# Design review of an antibody Fv against a ketosteroid isomerase-like protein

The starting design was an antibody Fv directed at a ketosteroid isomerase-like protein from Actinomycetes. All structures and binding effects were predicted by computation, and none was measured.

Target: MPEAQIVFRAVDAQDLDTMTALFAADGRFIFGNQEPLVGIEAILGGNAAFFATVQGVAHRINRVFTVDATTIAETDVTYTRLDGKEVTLPTVSIWDVDAAGLITSYQVYADLGPVYAA

Starting design: VH: QVQLVQSGAEVKKPGSSVKVSCKASGGTFRKFIIHWVRQAPGQGLEWMGGIFVILGTADYNQRFKGRVTITADESTSTAYMELSSLRSEDTAVYYCARTILYGPDKDKKEYWGQGTLVTVSS VL: DIVMTQTPLSLSVTPGQPASISCRSSQSLLGFFYQDWLHWYLQKPGQSPQLLIYFASYRESGVPDRFSGSGSGTDFTLKISRVEAEDVGVYYCMQSAEVPHTFGQGTKLEIK

Co-folded model of the target and the binder:
Amino acid sequence: MPEAQIVFRAVDAQDLDTMTALFAADGRFIFGNQEPLVGIEAILGGNAAFFATVQGVAHRINRVFTVDATTIAETDVTYTRLDGKEVTLPTVSIWDVDAAGLITSYQVYADLGPVYAA
Amino acid sequence: QVQLVQSGAEVKKPGSSVKVSCKASGGTFRKFIIHWVRQAPGQGLEWMGGIFVILGTADYNQRFKGRVTITADESTSTAYMELSSLRSEDTAVYYCARTILYGPDKDKKEYWGQGTLVTVSS
Amino acid sequence: DIVMTQTPLSLSVTPGQPASISCRSSQSLLGFFYQDWLHWYLQKPGQSPQLLIYFASYRESGVPDRFSGSGSGTDFTLKISRVEAEDVGVYYCMQSAEVPHTFGQGTKLEIK
């Protein structure tokens, strides 16, 4: 079971090796209303595309709940825009793991509108 | 700063194979996606495929029907594109290009090799 | 395969004047994080292609701000606010929304 602090530290550091190791081979990444990214290649490619549009992100954990194989993490995420401005938004991340402890589903509930506002 | 240096021009006979190398210097090769793009004389650009170095998996343009093999060697920071069963219409300049999965903003720039002319003639 | 159609295929521009190149895709390029997976390249005479604009509207590092990209879905535009002599070459749009990645036919820009 990956701990939330480990997951978000890897995301914030853009730690490719750790991120690759966290997911099951056919794991899914879902953001808002969008169609899932399925498989590690799609997940890495989609996240790389996102990071091409911001300088970085930083998660601050508010609360974490674990129920069976599901983790629910409430965070404030600070996005550093390409122009250097910072935007902090509330986010909920939910992930499920398989019997080996690999993430099979990672879902993010957030509104990124203010990150891309003029 | 990342630099991509490709192997030299080649002249090949129809039916043979060619293997073009693309050596990267600078950056962290493991984080790269290496794409291969060709350009026939006087024509536009055609994507052939690309490899996620960290995964060792490549995607291919099905137009080539398995004639293309793309590989990467992390120990030498070198990607390879091999095109088999060459035809005269495979005469082109072959480019490699690098995008990066993630890293500092300064490393995210897309870099292209100088191109490798492959001439297929009898 | 996604077909990318550029117009015009060539244009001749007086230095200092604006230029505009259109790219249309056969299907929507809108993808993950609501980004359009549409990119613009310039190939100057005798050179390798170079990336100008990625995800429809983001300028690559070192690209002058007279270059701008716009559009969404299936219709995209590259604009040069004031053309300079160094802008001569062939401009390509390219989609990376699905495999195979595909380029437009190219638009040759000349100075006159």

Binder residues are marked HC (heavy chain) or LC (light chain) and numbered sequentially along each chain; unmarked residues belong to the target.

In the starting model, CDR-H2 lay against Leu16, Glu41 and Leu44, while HC Arg30 formed a salt bridge with Asp17. CDR-H3 reached Gln14, Leu16, Leu44 and the Phe51 backbone. CDR-L1 set aromatic rings against Phe29, Phe31 and Phe50, and CDR-L2 met Ala49, Ala52, Thr53 and Leu82. Each mutant was made from, and compared with, the best design so far, called the parent sequence.

Mutant 1. HC Gly103 to Ala replaced a CDR-H3 residue whose backbone hydrogen-bonded to Gln14. Compared with the parent sequence, the mutant showed essentially no change in predicted affinity, and it was not kept. The alanine made no lasting contact, but HC Lys108 gained a hydrogen bond to the Val54 backbone, which may have offset the loss.

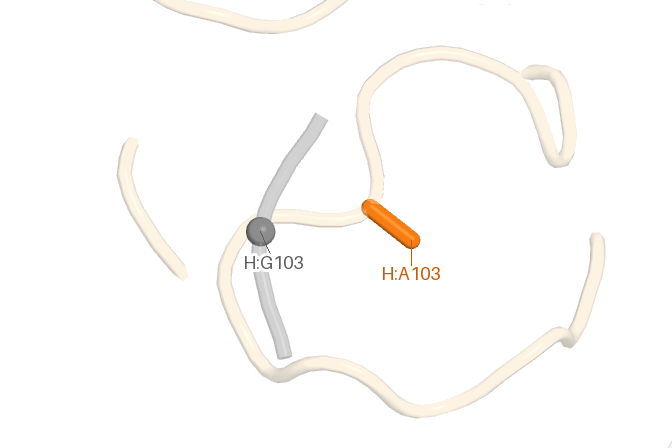
HC Gly103 to Ala, with the old binder laid onto the new pose, the old residue gray and the new orange; target residues, blue in close-ups, were too distant to draw. Dashes in these pictures mark polar contacts in a single prediction; only those that persist from model to model count as bonds in the text.

Mutant 2. HC Gly103 to Gln was paired with LC Phe33 to Gln. The glycine had bonded to Gln14, while the CDR-L1 phenylalanine had rested against Phe31, Phe50 and Leu112, its backbone bonded to Gln34. The pair seemed to hurt predicted binding. HC Gln103 only grazed the target, and LC Gln33 met Phe50 and Tyr116 but lost its other partners. A polar amide probably suited this hydrophobic patch poorly, though neither substitution was tested alone.

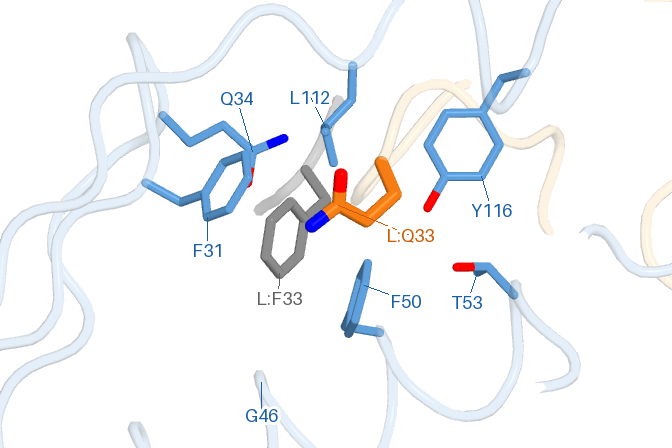
LC Phe33 to Gln, with target residues including Phe31, Phe50, Leu112 and Tyr116.

Mutant 3. LC Phe33 to His alone changed the ring lying against Phe31, Phe50 and Leu112. In modelled binding, the advantage went to the parent sequence. Histidine kept both aromatic partners but lost Leu112, and the backbone bond from LC Gly31 to Gln34 disappeared. The patch apparently preferred a larger, less polar ring.

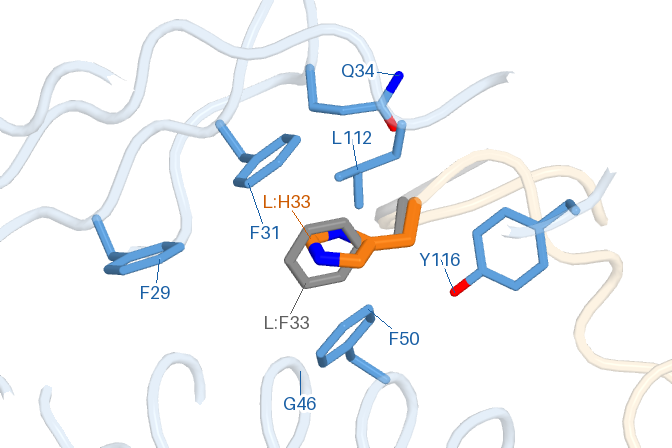
LC Phe33 to His, with target residues including Phe31, Gln34, Phe50 and Leu112.

Mutant 4. LC Gln35 to Met altered a CDR-L1 residue that had only brushed Ala49, Phe50, Thr53 and Tyr116. The mutant was predicted to be better able to bind and became the parent sequence. Methionine settled against Ala49, and HC Ile54 gained contact with Asp17. A flexible, nonpolar side chain probably matched this largely hydrophobic surface better than an amide.

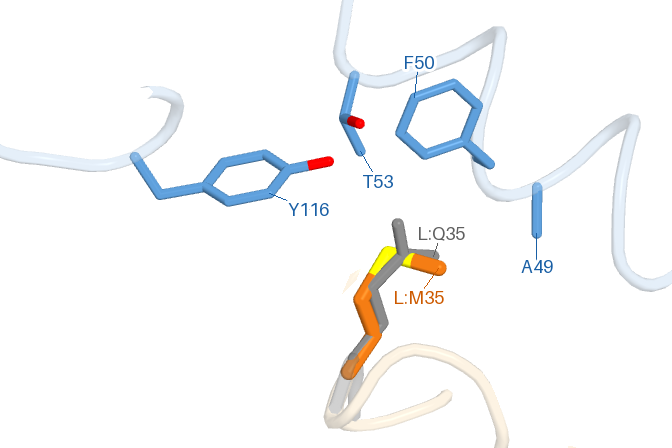
LC Gln35 to Met, with target Ala49, Phe50, Thr53 and Tyr116.

Mutant 5. HC Asp59 to Ser came with HC Leu101 to Pro. The CDR-H2 aspartate had sat near the like-charged Glu41, and the CDR-H3 leucine against Leu16 and Leu44. The computed outcome for target engagement was a large loss. Serine made no stable contact, and proline touched only Ala48. Proline shortens the side chain and constrains the backbone, which may have outweighed any relief of charge repulsion, but the effects were not separated.

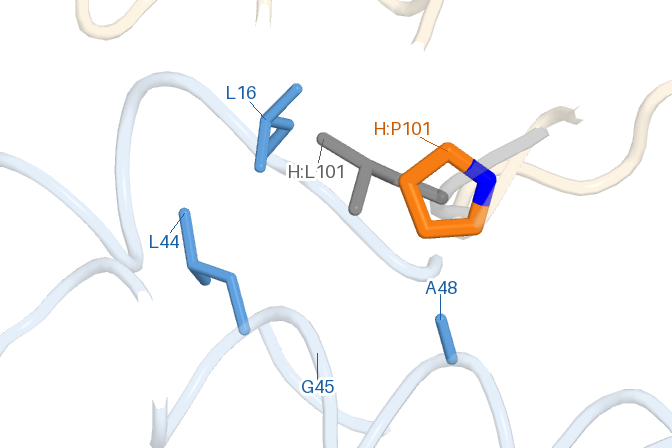
HC Leu101 to Pro, with target Leu16, Leu44, Gly45 and Ala48.

Mutant 6. HC Lys108 to Arg was combined with LC Phe32 to Leu. The CDR-H3 lysine had hydrogen-bonded to the Phe51 backbone, and the phenylalanine had contacted Phe29, Phe31, Gln34 and Leu37. Predicted binding was enhanced, and both substitutions were carried forward. The pose shifted: arginine bonded to the backbones of Phe51, Ala52 and Val54, HC Leu101 gained a main-chain bond with Ala52, and LC Leu32 merely skimmed the surface. Arginine can donate hydrogen bonds to several carbonyls at once, a plausible benefit, although the smaller leucine may have allowed the shift.

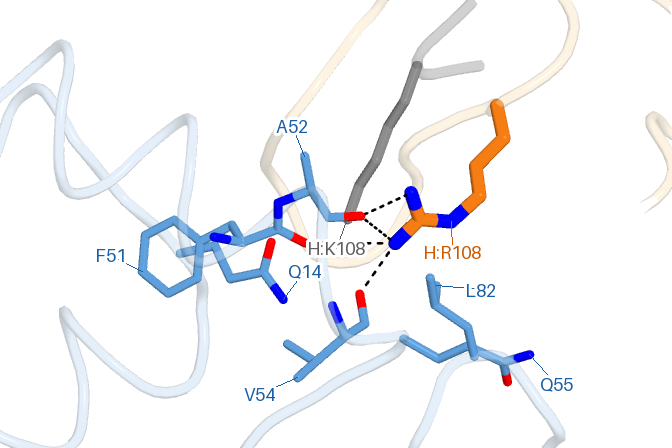
HC Lys108 to Arg, with target residues including Phe51, Ala52 and Val54.

Mutant 7. LC Tyr34 to Pro replaced a CDR-L1 ring that now leaned on Tyr116. Against the parent sequence, the mutant showed about the same predicted affinity and was set aside. Proline also touched Tyr116, suggesting that this contact did not require an aromatic ring.

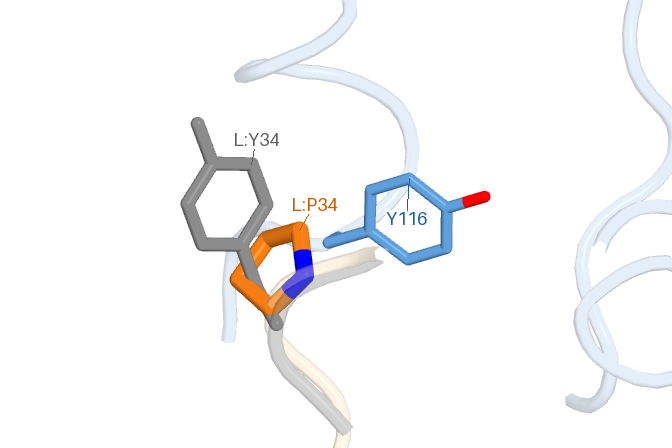
LC Tyr34 to Pro, with target Tyr116.

Mutant 8. HC Tyr102 to Met and HC Lys106 to Val both fell in CDR-H3. The tyrosine had lain against Gln14, Leu16 and Phe51, and the lysine had hydrogen-bonded to Gln14 and the Phe51 and Val54 backbones. The changes appeared to hurt modelled binding. Methionine reached Leu16, Ala48 and Phe51, but valine found no steady partner, and HC Leu101 lost its hold on Ala48 and Ala52. Losing either the ring or the lysine's hydrogen bonds could have loosened the loop.

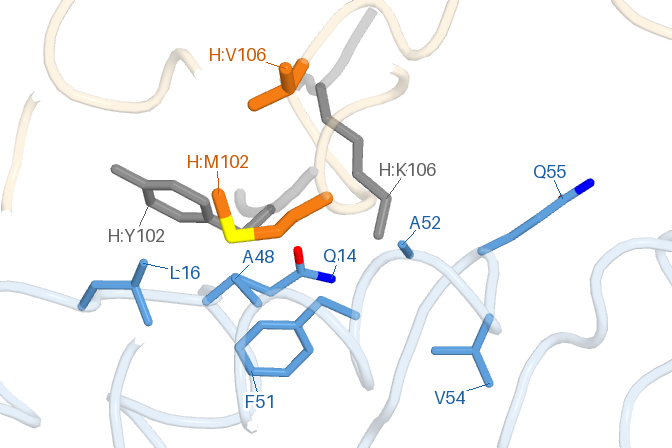
HC Tyr102 to Met and HC Lys106 to Val, with target residues including Gln14, Leu16, Phe51 and Val54.

Mutant 9. HC Ile54 to His accompanied LC Tyr58 to Val. The CDR-H2 isoleucine had touched Leu16 and Asp17, and the CDR-L2 tyrosine Leu82. The predicted advantage lay with the parent sequence. Both new residues kept those partners, and histidine added a hydrogen bond to Thr20. With other contacts both gained and lost, the interface offered no clear explanation.

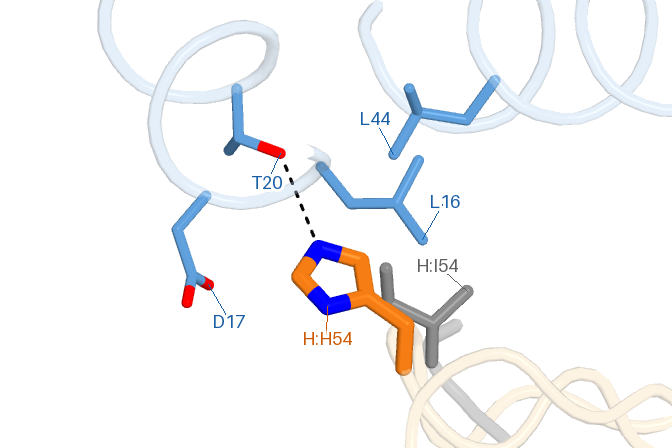
HC Ile54 to His, with target Leu16, Asp17, Thr20 and Leu44.

Mutant 10. HC Thr57 to Lys was joined by HC Asp105 to Ile. The CDR-H2 threonine had scarcely reached Glu41, and the CDR-H3 aspartate had no consistent contact. The pair was expected to leave the Fv better able to bind, and this mutant became the parent sequence. Lysine formed a salt bridge with Glu41, isoleucine lay against Gln55, and HC Arg108 gained a bond to the Gln55 backbone. Charge pairing and added packing may both have contributed.

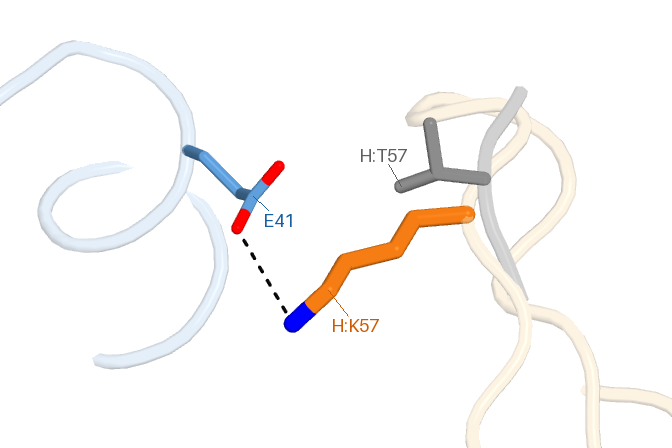
HC Thr57 to Lys, with target Glu41.

Mutant 11. HC Leu55 to Ile was paired with LC Tyr34 to Phe. The CDR-H2 leucine had contacted Glu41 and Leu44, while the tyrosine now only grazed Asn33 and Gln34. The computed outcome for engagement was no appreciable change, so the parent sequence stood. Isoleucine kept the same partners and phenylalanine met Tyr116, consistent with two conservative exchanges.

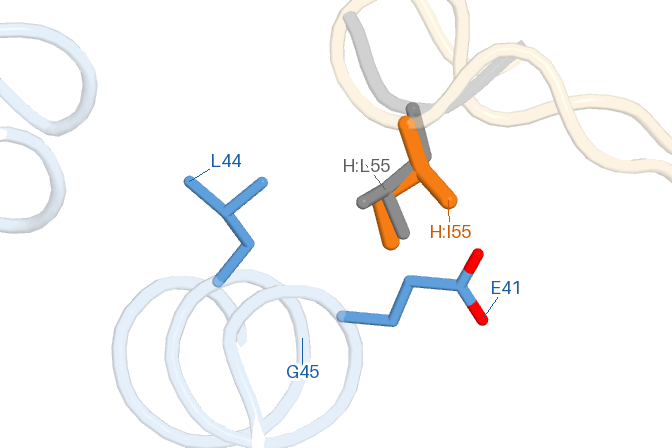
HC Leu55 to Ile, with target Glu41, Leu44 and Gly45.

Mutant 12. HC Tyr102 to Asp came with HC Ile105 to Tyr. The original tyrosine had covered Gln14, Leu16 and Phe51, and the isoleucine Gln55. Predicted binding was greatly diminished. Neither new residue held a contact, and HC Leu101 lost its packing and main-chain bond with Ala52. A short, charged side chain was probably a poor match for Leu16 and Phe51, though the bulkier HC Tyr105 may have added to the loss.

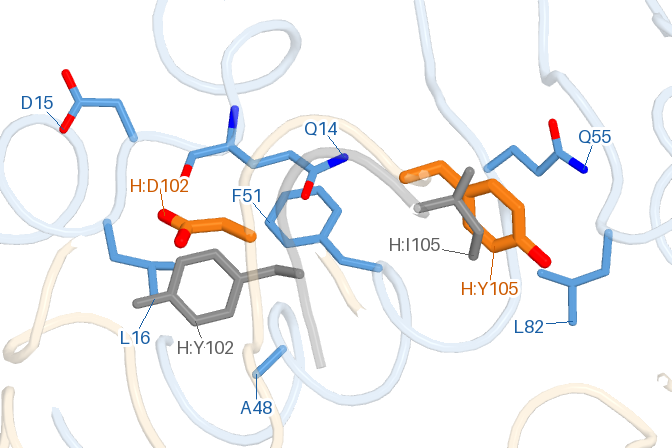
HC Tyr102 to Asp and HC Ile105 to Tyr, with target residues including Gln14, Leu16, Phe51 and Gln55.

Mutant 13. HC Leu101 to Gly was combined with LC Tyr34 to Phe. The leucine had rested on Ala48 and Ala52, with a main-chain bond to the latter, and the tyrosine had brushed Asn33 and Gln34. Relative to the parent sequence, the mutant showed a loss of predicted affinity. Glycine kept the bond but lost the packing, and phenylalanine made no lasting contact. Since LC Phe34 had been tolerated in mutant 11, the missing leucine side chain was the likelier cause.

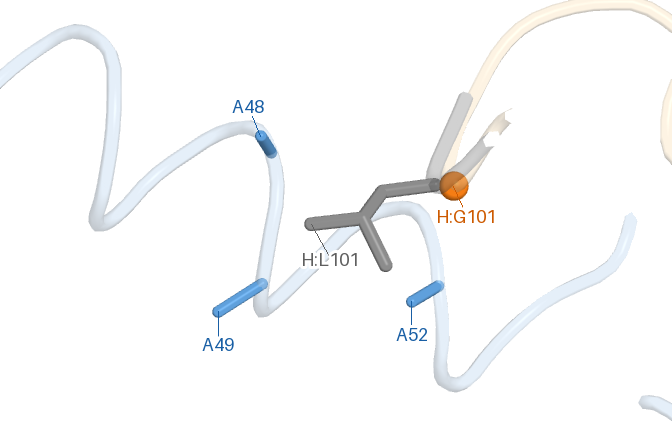
HC Leu101 to Gly, with target Ala48, Ala49 and Ala52.

Mutant 14. HC Tyr102 to Lys and LC Tyr34 to Trp replaced, respectively, the ring on Gln14, Leu16 and Phe51 and the ring skimming Asn33 and Gln34. Together they seemed to hurt predicted binding severely. Lysine retained only Phe51, tryptophan met Tyr116, and hydrogen bonds from HC Leu101 to Ala52 and HC Arg108 to Gln14 vanished. As in mutant 12, a charge beside hydrophobic residues was a plausible cause, although it was not isolated.

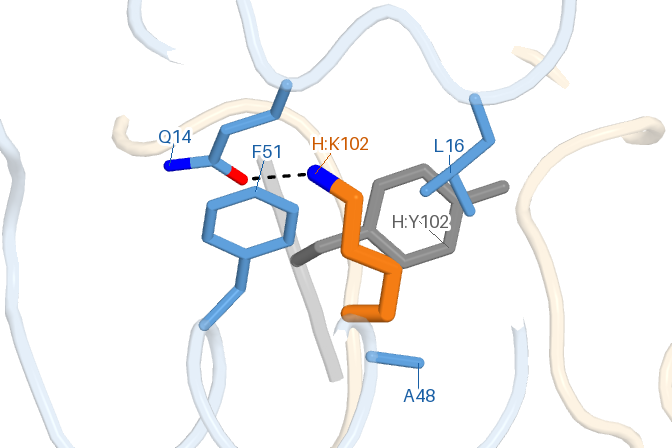
HC Tyr102 to Lys, with target Gln14, Leu16, Ala48 and Phe51.

Mutant 15. HC Arg108 to Leu accompanied LC Phe33 to Met. The arginine had bonded to Gln14 and the backbones of Phe51, Val54 and Gln55, while the phenylalanine had contacted Phe31, Gln34, Ala49, Phe50, Thr53 and Tyr116. Modelled binding favored the parent sequence by a wide margin. Leucine made no stable contact, whereas methionine kept every partner except Ala49. This pointed to the lost hydrogen bonds, without excluding a cost from the methionine.

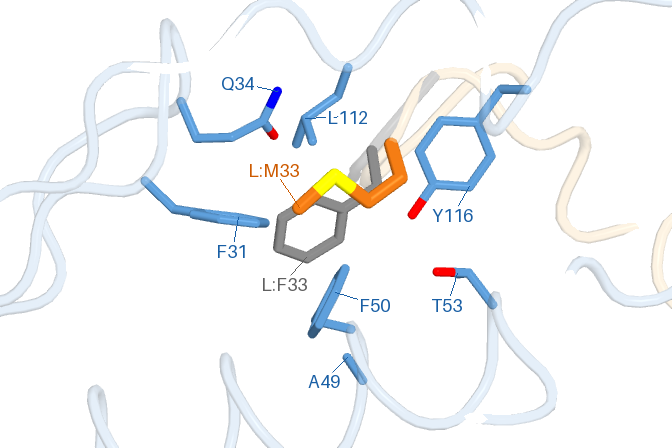
LC Phe33 to Met, with target residues including Phe31, Ala49, Phe50 and Tyr116.

The best design overall was mutant 10, carrying LC Gln35 to Met, HC Lys108 to Arg, LC Phe32 to Leu, HC Thr57 to Lys and HC Asp105 to Ile. It was predicted to bind far better than the starting design, with a confidently modelled interface.

Final design: VH: QVQLVQSGAEVKKPGSSVKVSCKASGGTFRKFIIHWVRQAPGQGLEWMGGIFVILGKADYNQRFKGRVTITADESTSTAYMELSSLRSEDTAVYYCARTILYGPIKDRKEYWGQGTLVTVSS VL: DIVMTQTPLSLSVTPGQPASISCRSSQSLLGLFYMDWLHWYLQKPGQSPQLLIYFASYRESGVPDRFSGSGSGTDFTLKISRVEAEDVGVYYCMQSAEVPHTFGQGTKLEIK

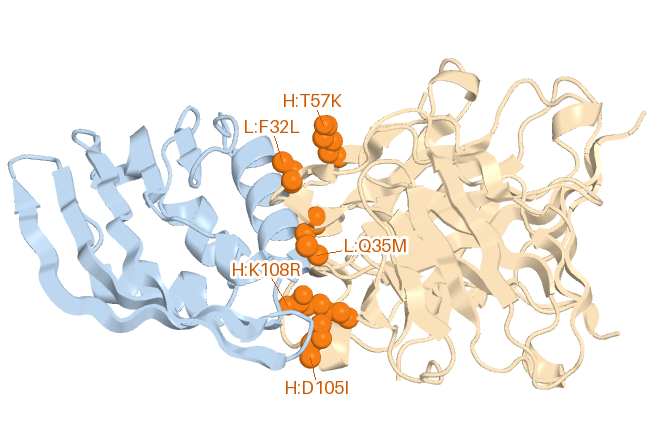
The final complex, with the target pale blue, the binder pale orange and side chains differing from the start as orange spheres.

The predictions favored a CDR-H3 that combined packing with hydrogen bonds: an aliphatic HC Leu101 on Ala48 and Ala52, an aromatic HC Tyr102 on Leu16 and Phe51, and a long donor, HC Arg108, reaching the backbone from Phe51 to Gln55. In CDR-L1 they favored nonpolar side chains, with LC Phe33 against Phe31 and Phe50 and LC Met35 alongside, the only improvement traced to a single substitution. In CDR-H2, the preferred design covered Leu44 with hydrophobic residues and met Glu41 with a positive charge, HC Lys57, which arrived together with HC Ile105 on Gln55. LC position 34 tolerated change.

The predictions disfavored polar residues at LC 33. On the evidence of paired substitutions only, they also argued against proline or glycine at HC 101, either charge at HC 102, and nonpolar replacements for the hydrogen-bond donors at HC 106 and HC 108.